# Antibody Fv variants against an HTH_XRE domain-containing protein

The target was an HTH_XRE domain-containing protein from an uncultured Caudovirales phage, possibly a single domain of it.

Target sequence: MRLSNAVGDTIRLLRTDRSLTLREVSERSKVSLGHLSEIEMGKKNASNEVLEAIAVGLDLSTTELIGEVHDYLKIYDYLKEN

Starting Fv, with each chain numbered sequentially: VH: QVQLQQSGAELAKPGASVNLSCKASGYDFDDYPLHWVKQRPGQGLEWIGYIFAFKDLTSYNQQFKDKATLTADKSSSTAYMQLSRLTYEDSSVYYCARARGFSLSGLFILAVWGTGTTVTVSS VL: DVLMTQIPLSLPVSLGDQASISCRSSQNLLDSNGSNRLEWYLQKPGQSPKLLIYKASKRASGVPDRFSGSGSGTDFTLKISRVEAEDLGVYYCFQSVQLPGTFGSGTKLEIK

Co-folded model of the target and the binder:
Amino acid sequence: MRLSNAVGDTIRLLRTDRSLTLREVSERSKVSLGHLSEIEMGKKNASNEVLEAIAVGLDLSTTELIGEVHDYLKIYDYLKEN
Amino acid sequence: QVQLQQSGAELAKPGASVNLSCKASGYDFDDYPLHWVKQRPGQGLEWIGYIFAFKDLTSYNQQFKDKATLTADKSSSTAYMQLSRLTYEDSSVYYCARARGFSLSGLFILAVWGTGTTVTVSS
Amino acid sequence: DVLMTQIPLSLPVSLGDQASISCRSSQNLLDSNGSNRLEWYLQKPGQSPKLLIYKASKRASGVPDRFSGSGSGTDFTLKISRVEAEDLGVYYCFQSVQLPGTFGSGTKLEIK
Repeated sequence: MRLSNAVGDTIRLLRTDRSLTLREVSERSKVSLGHLSEIEMGKKNASNEVLEAIAVGLDLSTTELIGEVHDYLKIYDYLKEN
Repeated sequence: QVQLQQSGAELAKPGASVNLSCKASGYDFDDYPLHWVKQRPGQGLEWIGYIFAFKDLTSYNQQFKDKATLTADKSSSTAYMQLSRLTYEDSSVYYCARARGFSLSGLFILAVWGTGTTVTVSS
Repeated sequence: DVLMTQIPLSLPVSLGDQASISCRSSQNLLDSNGSNRLEWYLQKPGQSPKLLIYKASKRASGVPDRFSGSGSGTDFTLKISRVEAEDLGVYYCFQSVQLPGTFGSGTKLEIK
């Protein structure tokens, strides 16, 4: 799995688990709606600054967001191999 | 309130196929893997497989990979299991069950169970 | 496949008794994070199974504290400190350290 897809998938799952819309996260993070959408779809890599802003928009530290990406990758690899 | 409502009883002949449904409510269907479990009288419980609808990921118990096909309809929050080439040994109650979470630690903890569907295979 | 052996298969009790149910696995159930991948489920007569205990010892939401799980590795125990009528049914252990996940054969808790 490409890292950009794992990051995007993780952001979407965290957002939907919190019952937040793309617009709500866009407003909180100050990342445009279109840019956030492309990041969630894995079409663009988030810069370090954008990733930090998205973490704030999800009420997470950067460390917590990276931890969630790490956990997602582990589960995806497990499911694909088994 | 999290609920998994399963379709009604099925009566089928040997060699036929049936489709069982599991309609989820009270949570975001895409966020949680959904498992299927078989229960034959006197033979306990058998894990069939799961589906994670968000990425169309499925995993099957090897014993069921030629028997069961798992699909999902995200727009209706409904998971389906087709049982094919039915034999008398397929007569059972079939449960769907939602994982506790989308983490590796929660993936196989079956936190919420459906109502069950009885399948009877008879001539 | 991991074999899960439950003892006893049937456990007759009087209400108020302490009950103890054993589950043994053919393989170690510790995962790489040090957690035991062992759950307990209760199926009351005519009902679907319900999660009682996860990770060997953690009670699921709404489960009374008279239920306790213990053990590690290959030997696990579910205890009920004071059996009530609503506790009657069949108890199953389940492992997910190796696929396919497998259930024990069940222990029926019933009135003498």

None of these binders was made or assayed; all structures and binding effects are predictions.

## 1. Heavy L104P

Heavy L104P was predicted to make the Fv bind worse. This CDR-H3 leucine had packed against target I75 and Y78, and the mutant could not be placed reliably. Proline may have shortened the side chain's reach or distorted the loop.

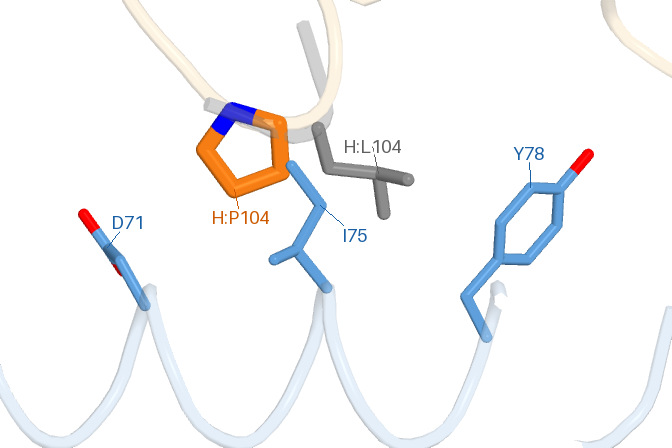
Heavy L104P laid onto the earlier pose near target D71, I75 and Y78, with the old side chain gray, the new one orange and target residues blue. In every panel, a dashed line is a polar contact in that particular model; the text counts only contacts that most of the models share.

## 2. Light L99G

Given light L99G, the mutant was expected to fall short of the best design so far. The CDR-L3 leucine had rested on target Y78 and N82. Glycine yielded no dependable complex, plausibly because that packing surface was gone.

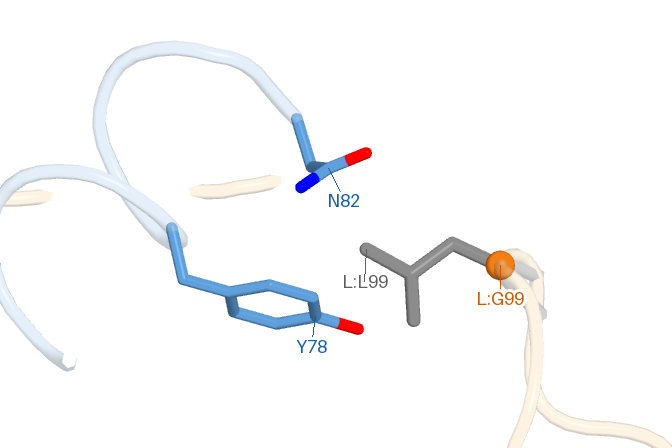
Light L99G laid onto the earlier pose beside target Y78 and N82.

## 3. Heavy Y50S

The heavy Y50S mutant was modelled as roughly equivalent to the best design so far and was not retained. The CDR-H2 tyrosine had packed on target L79, which serine only grazed. That contact apparently contributed little.

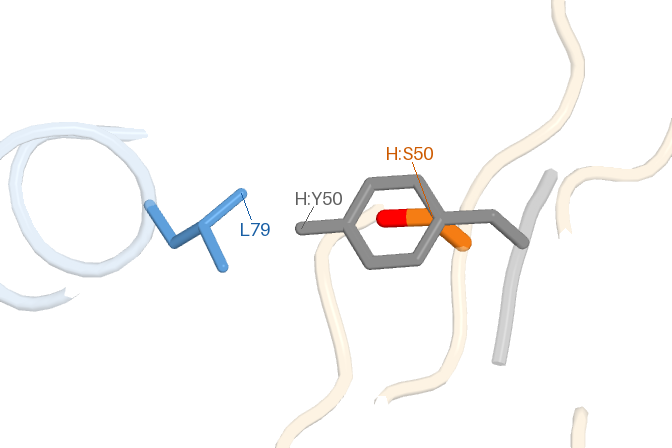
Heavy Y50S beside target L79.

## 4. Heavy F54I and L104I

For heavy F54I with L104I, the computed call was far worse. F54 in CDR-H2 had lain against target D9, R12 and L13, and heavy L104 against target I75 and Y78. No reliable pose emerged. Hydrophobicity was preserved, suggesting that shape mattered, but neither mutation was tested alone.

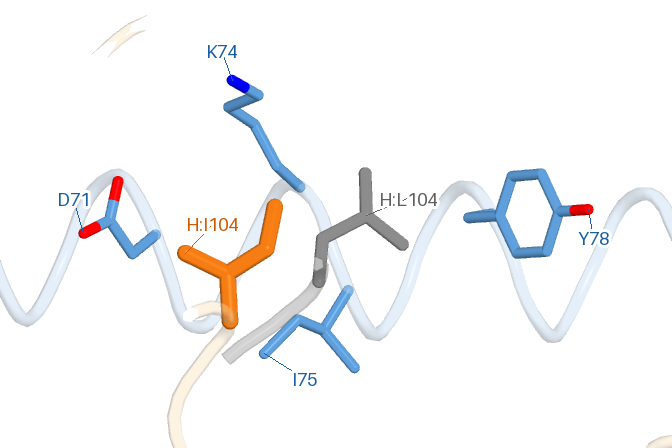
Heavy L104I near target D71, K74, I75 and Y78.

## 5. Heavy L57S and F102M

Heavy L57S with F102M was a large predicted setback. L57 in CDR-H2 had packed on target Y76 and L79, while F102 in CDR-H3 only brushed target I75. The mutant's placement was uncertain, and losing either the leucine or the aromatic ring could have been responsible.

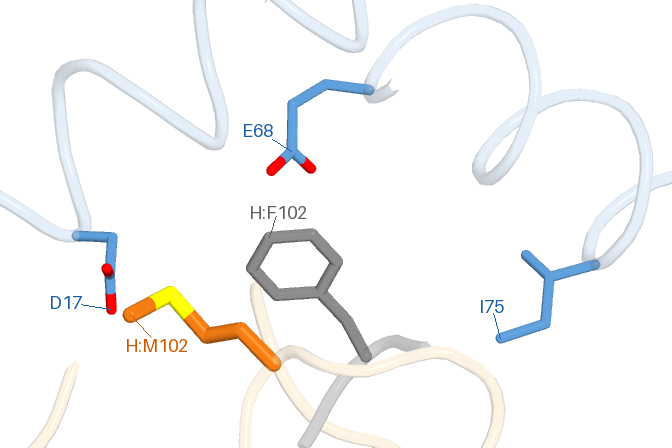
Heavy F102M laid onto the earlier pose near target D17, E68 and I75.

## 6. Heavy D31S and L104V

The Fv bearing heavy D31S and L104V was predicted to bind about as well as the best design so far, and neither mutation was kept. Serine preserved the CDR-H1 aspartate's hydrogen bond to target T16. Valine kept target I75 but exchanged Y78 for K74, and heavy S59 lost its hydrogen bond to the target N82 backbone. Similar contacts may explain the tolerance.

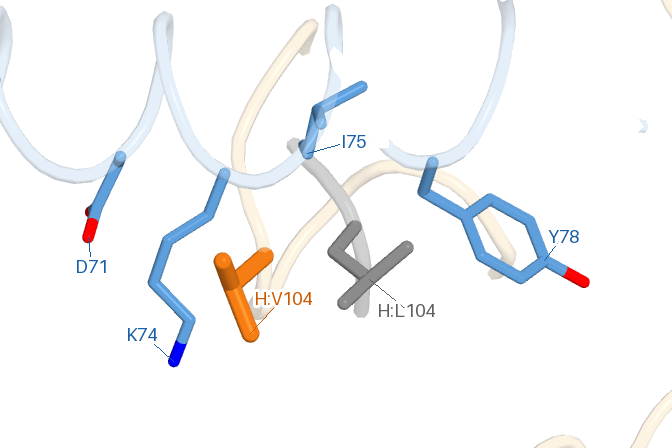
Heavy L104V near target D71, K74, I75 and Y78.

## 7. Heavy D31W

Heavy D31W improved predicted binding and was carried forward. The hydrogen bond to target T16 gave way to packing on target L13, suggesting that this helix face rewarded nonpolar contact. Heavy P33 also gained packing on target L79, while light L99 lost target Y78.

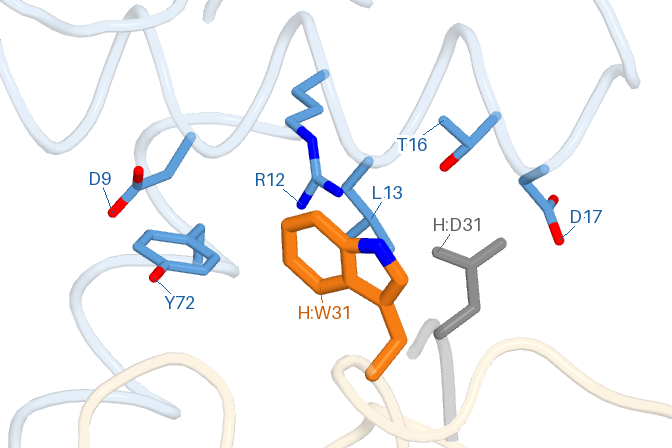
Heavy D31W near target D9, R12, L13, T16, D17 and Y72.

## 8. Heavy Y50Q and S59L

With heavy Y50Q and S59L, the mutant was expected to trail the best design so far. Y50 had packed on target L79 and N82 and hydrogen-bonded to the L79 backbone; glutamine scarcely reached L79. At CDR-H2 position 59, leucine traded the hydrogen bond to the target N82 backbone for packing on Y78 and L79. Heavy L104 lost target Y78, and heavy P33 and L107 lost target L79. The new packing seemingly did not compensate, though the mutations' effects could not be separated.

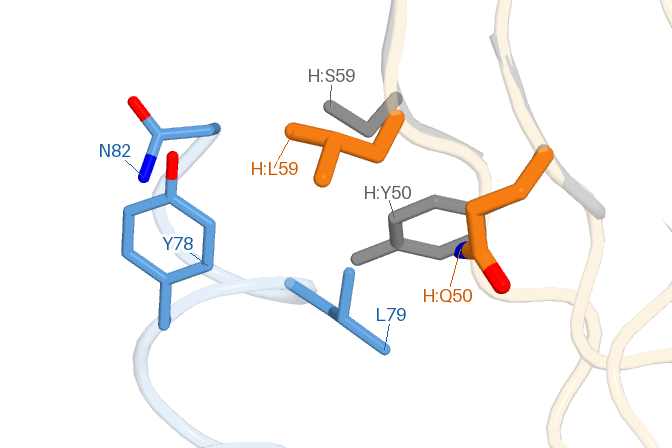
Heavy Y50Q and S59L near target Y78, L79 and N82, with the old binder laid onto the new pose.

## 9. Heavy W31V

The heavy W31V mutant was a stronger predicted binder and became the best design so far. Tryptophan had packed on target L13; valine, in a shifted pose, packed on L13, T16 and D17. Heavy D28 gained target T16, and heavy Y32 packed on and hydrogen-bonded to target D17, while heavy P33 and Y50 released target L79. The smaller nonpolar side chain probably let CDR-H1 settle closer to the helix.

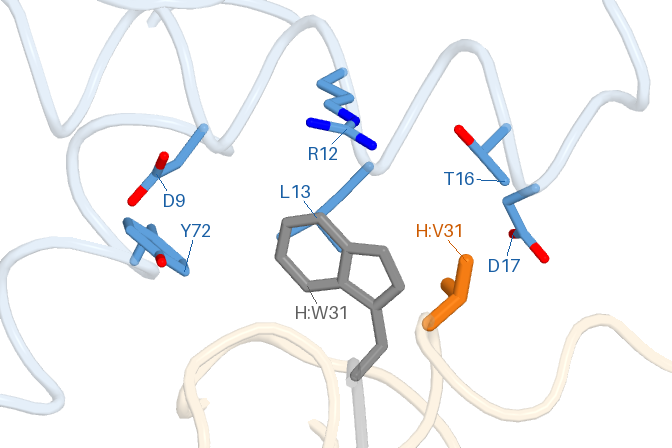
Heavy W31V near target D9, R12, L13, T16, D17 and Y72.

## 10. Heavy Y32S

For heavy Y32S, the prediction was far worse binding. The CDR-H1 tyrosine's packing and hydrogen bond with target D17 disappeared, and serine made no stable contact. The pose shifted, heavy V31 lost target T16 and D17, and some starting contacts returned, including the salt bridge from heavy D30 to target R12. Tyrosine's reach apparently helped hold the newer pose.

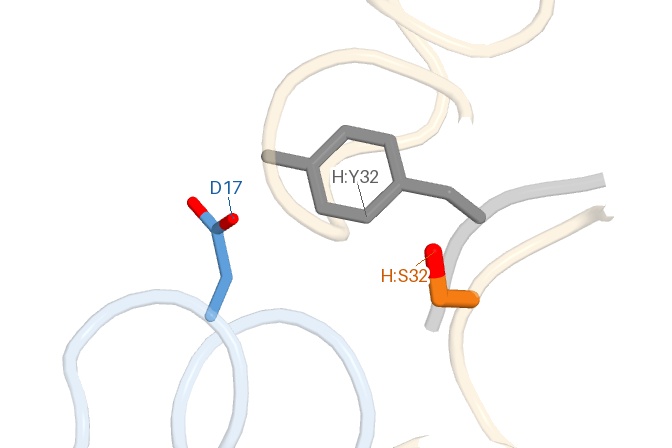
Heavy Y32S beside target D17.

## 11. Heavy L34M and K55R

Heavy L34M with K55R was a computed improvement, and both were kept. CDR-H1 position 34 had no persistent target contact before or after. In CDR-H2, arginine maintained lysine's salt bridge to target D9, and heavy F52 gained packing on target Y72. That packing may have helped, but neither mutation could be credited individually.

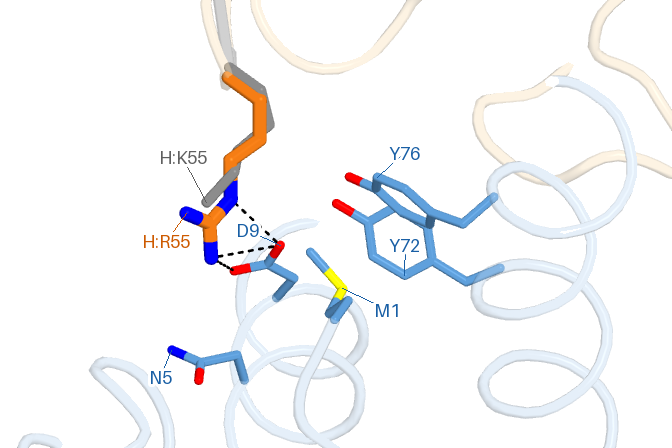
Heavy K55R near target M1, N5, D9, Y72 and Y76.

## 12. Heavy S103L

The Fv bearing heavy S103L was predicted to bind much more weakly than the best design so far. The CDR-H3 serine had sat against target D71, whereas leucine packed on E68 and Y72. Heavy V31 and Y32 lost packing on target D17, and heavy F52 lost target Y72. The added bulk probably disturbed neighboring loops.

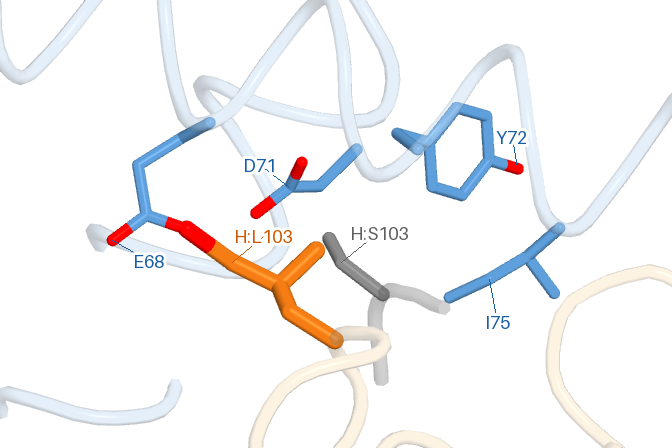
Heavy S103L near target E68, D71, Y72 and I75.

## 13. Heavy L107R

Heavy L107R made predicted binding far worse. The CDR-H3 leucine had packed on target I75, but arginine found no lasting partner. Heavy F102 and S103 also lost target Y72 and D71, respectively. A long, charged side chain seemed ill-suited to this nonpolar contact.

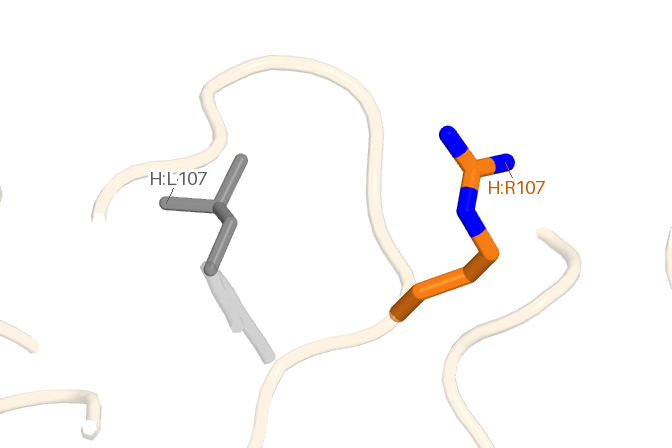
Heavy L107R, with the old binder laid onto the new pose and no target residue close enough to draw.

## 14. Heavy L104P

Given heavy L104P in this background, the mutant was expected to fall far below the best design so far. L104 now packed on target K74 and Y78 and hydrogen-bonded through its backbone to target D71. Proline again gave no trustworthy pose. It lacks a backbone NH and restricts loop geometry, either of which could have disrupted this arrangement.

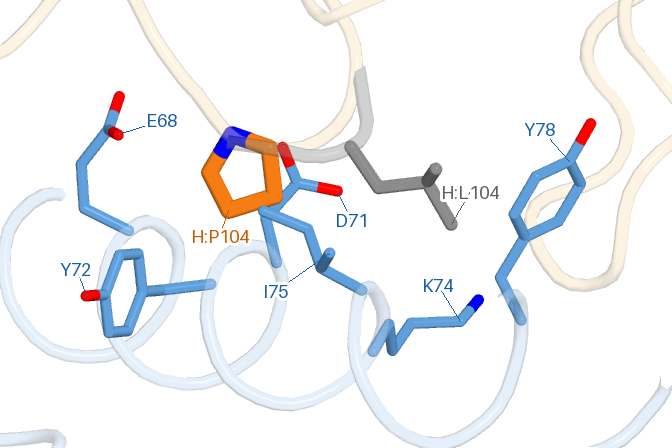
Heavy L104P laid onto the earlier pose near target E68, D71, Y72, K74, I75 and Y78.

## 15. Heavy V31D

The heavy V31D mutant was modelled as a far weaker binder than the best design so far. Aspartate kept target L13 and formed a salt bridge with target R12, but lost valine's packing on T16 and D17. Heavy Y32 also released target D17. The salt bridge apparently could not repay these losses, and repulsion from D17 may have contributed.

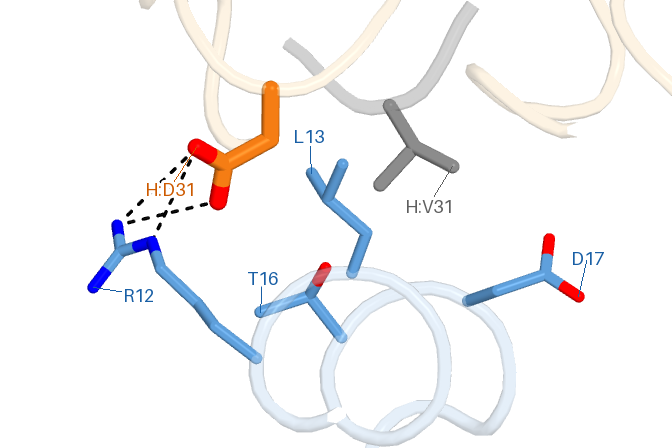
Heavy V31D near target R12, L13, T16 and D17.

## 16. Heavy F52R

For heavy F52R, the computed call was far worse. The CDR-H2 phenylalanine had packed on target L13 and Y72. Arginine kept Y72 and added a hydrogen bond to it, but lost L13, while heavy L104 lost its hydrogen bond to the target D71 backbone. Nonpolar packing appeared more valuable here than the new polar contact.

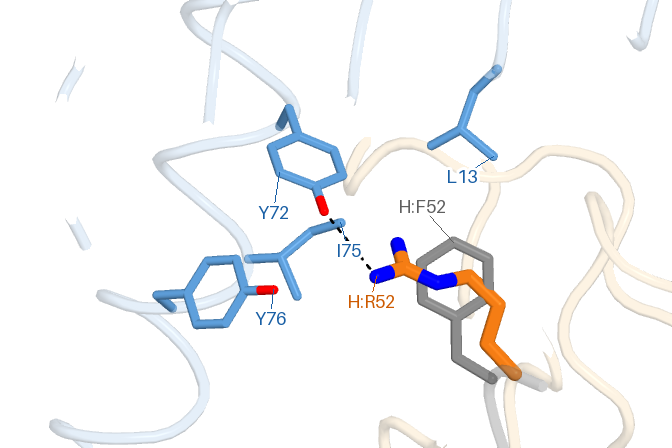
Heavy F52R near target L13, Y72, I75 and Y76.

## 17. Heavy F52G

Heavy F52G was a predicted setback. Glycine lost the ring's packing on target L13 and Y72, and heavy F102 also left Y72, although heavy L57 regained target Y76 and L79. The milder penalty than with arginine suggested that a gap here was less disruptive than a bulky charge.

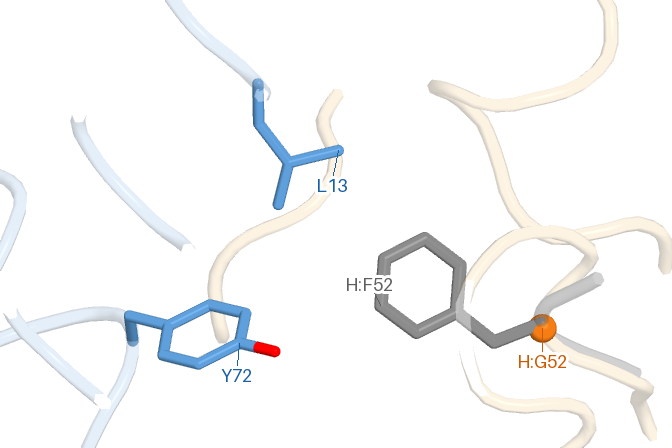
Heavy F52G beside target L13 and Y72.

## Final design and target preferences

The best design overall was mutant 11, carrying heavy D31V, L34M and K55R. It was predicted to bind far better than the starting Fv, with a confidently modelled interface.

Final Fv: VH: QVQLQQSGAELAKPGASVNLSCKASGYDFDVYPMHWVKQRPGQGLEWIGYIFAFRDLTSYNQQFKDKATLTADKSSSTAYMQLSRLTYEDSSVYYCARARGFSLSGLFILAVWGTGTTVTVSS VL: DVLMTQIPLSLPVSLGDQASISCRSSQNLLDSNGSNRLEWYLQKPGQSPKLLIYKASKRASGVPDRFSGSGSGTDFTLKISRVEAEDLGVYYCFQSVQLPGTFGSGTKLEIK

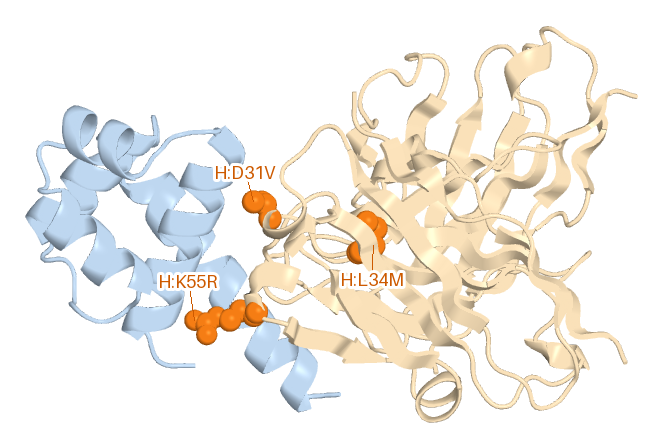
The final complex, with the target pale blue, the binder pale orange and side chains that differ from the start as orange spheres.

Along the target helix spanning D9 to D17, the predictions favored a compact nonpolar residue at heavy 31 against L13, T16 and D17, and tyrosine at heavy 32 to hydrogen-bond with D17. They also favored phenylalanine at heavy 52, bridging target L13 and Y72. Heavy F54 and F102 added packing around L13 but were mutated only in pairs. A basic residue at heavy 55 paired with target D9.

Along the C-terminal helix, the predictions favored a small residue at heavy 103 beside target D71, a nonpolar residue at heavy 104 with its backbone free to hydrogen-bond to D71, and leucine at heavy 107 against target I75. Light L99 covered target Y78 and N82. Heavy F108 on target Y78 and hydrogen bonds from light S32 and N33 to target K74 were present but untested.

The predictions disfavored proline at heavy 104, leucine at heavy 103, charges at heavy 31, 52 or 107, and trimming heavy Y32, heavy F52 or light L99. Extra packing on target Y76 and L79 repeatedly accompanied weaker predicted binding and did not appear to replace lost contacts around D17, D71 and Y72.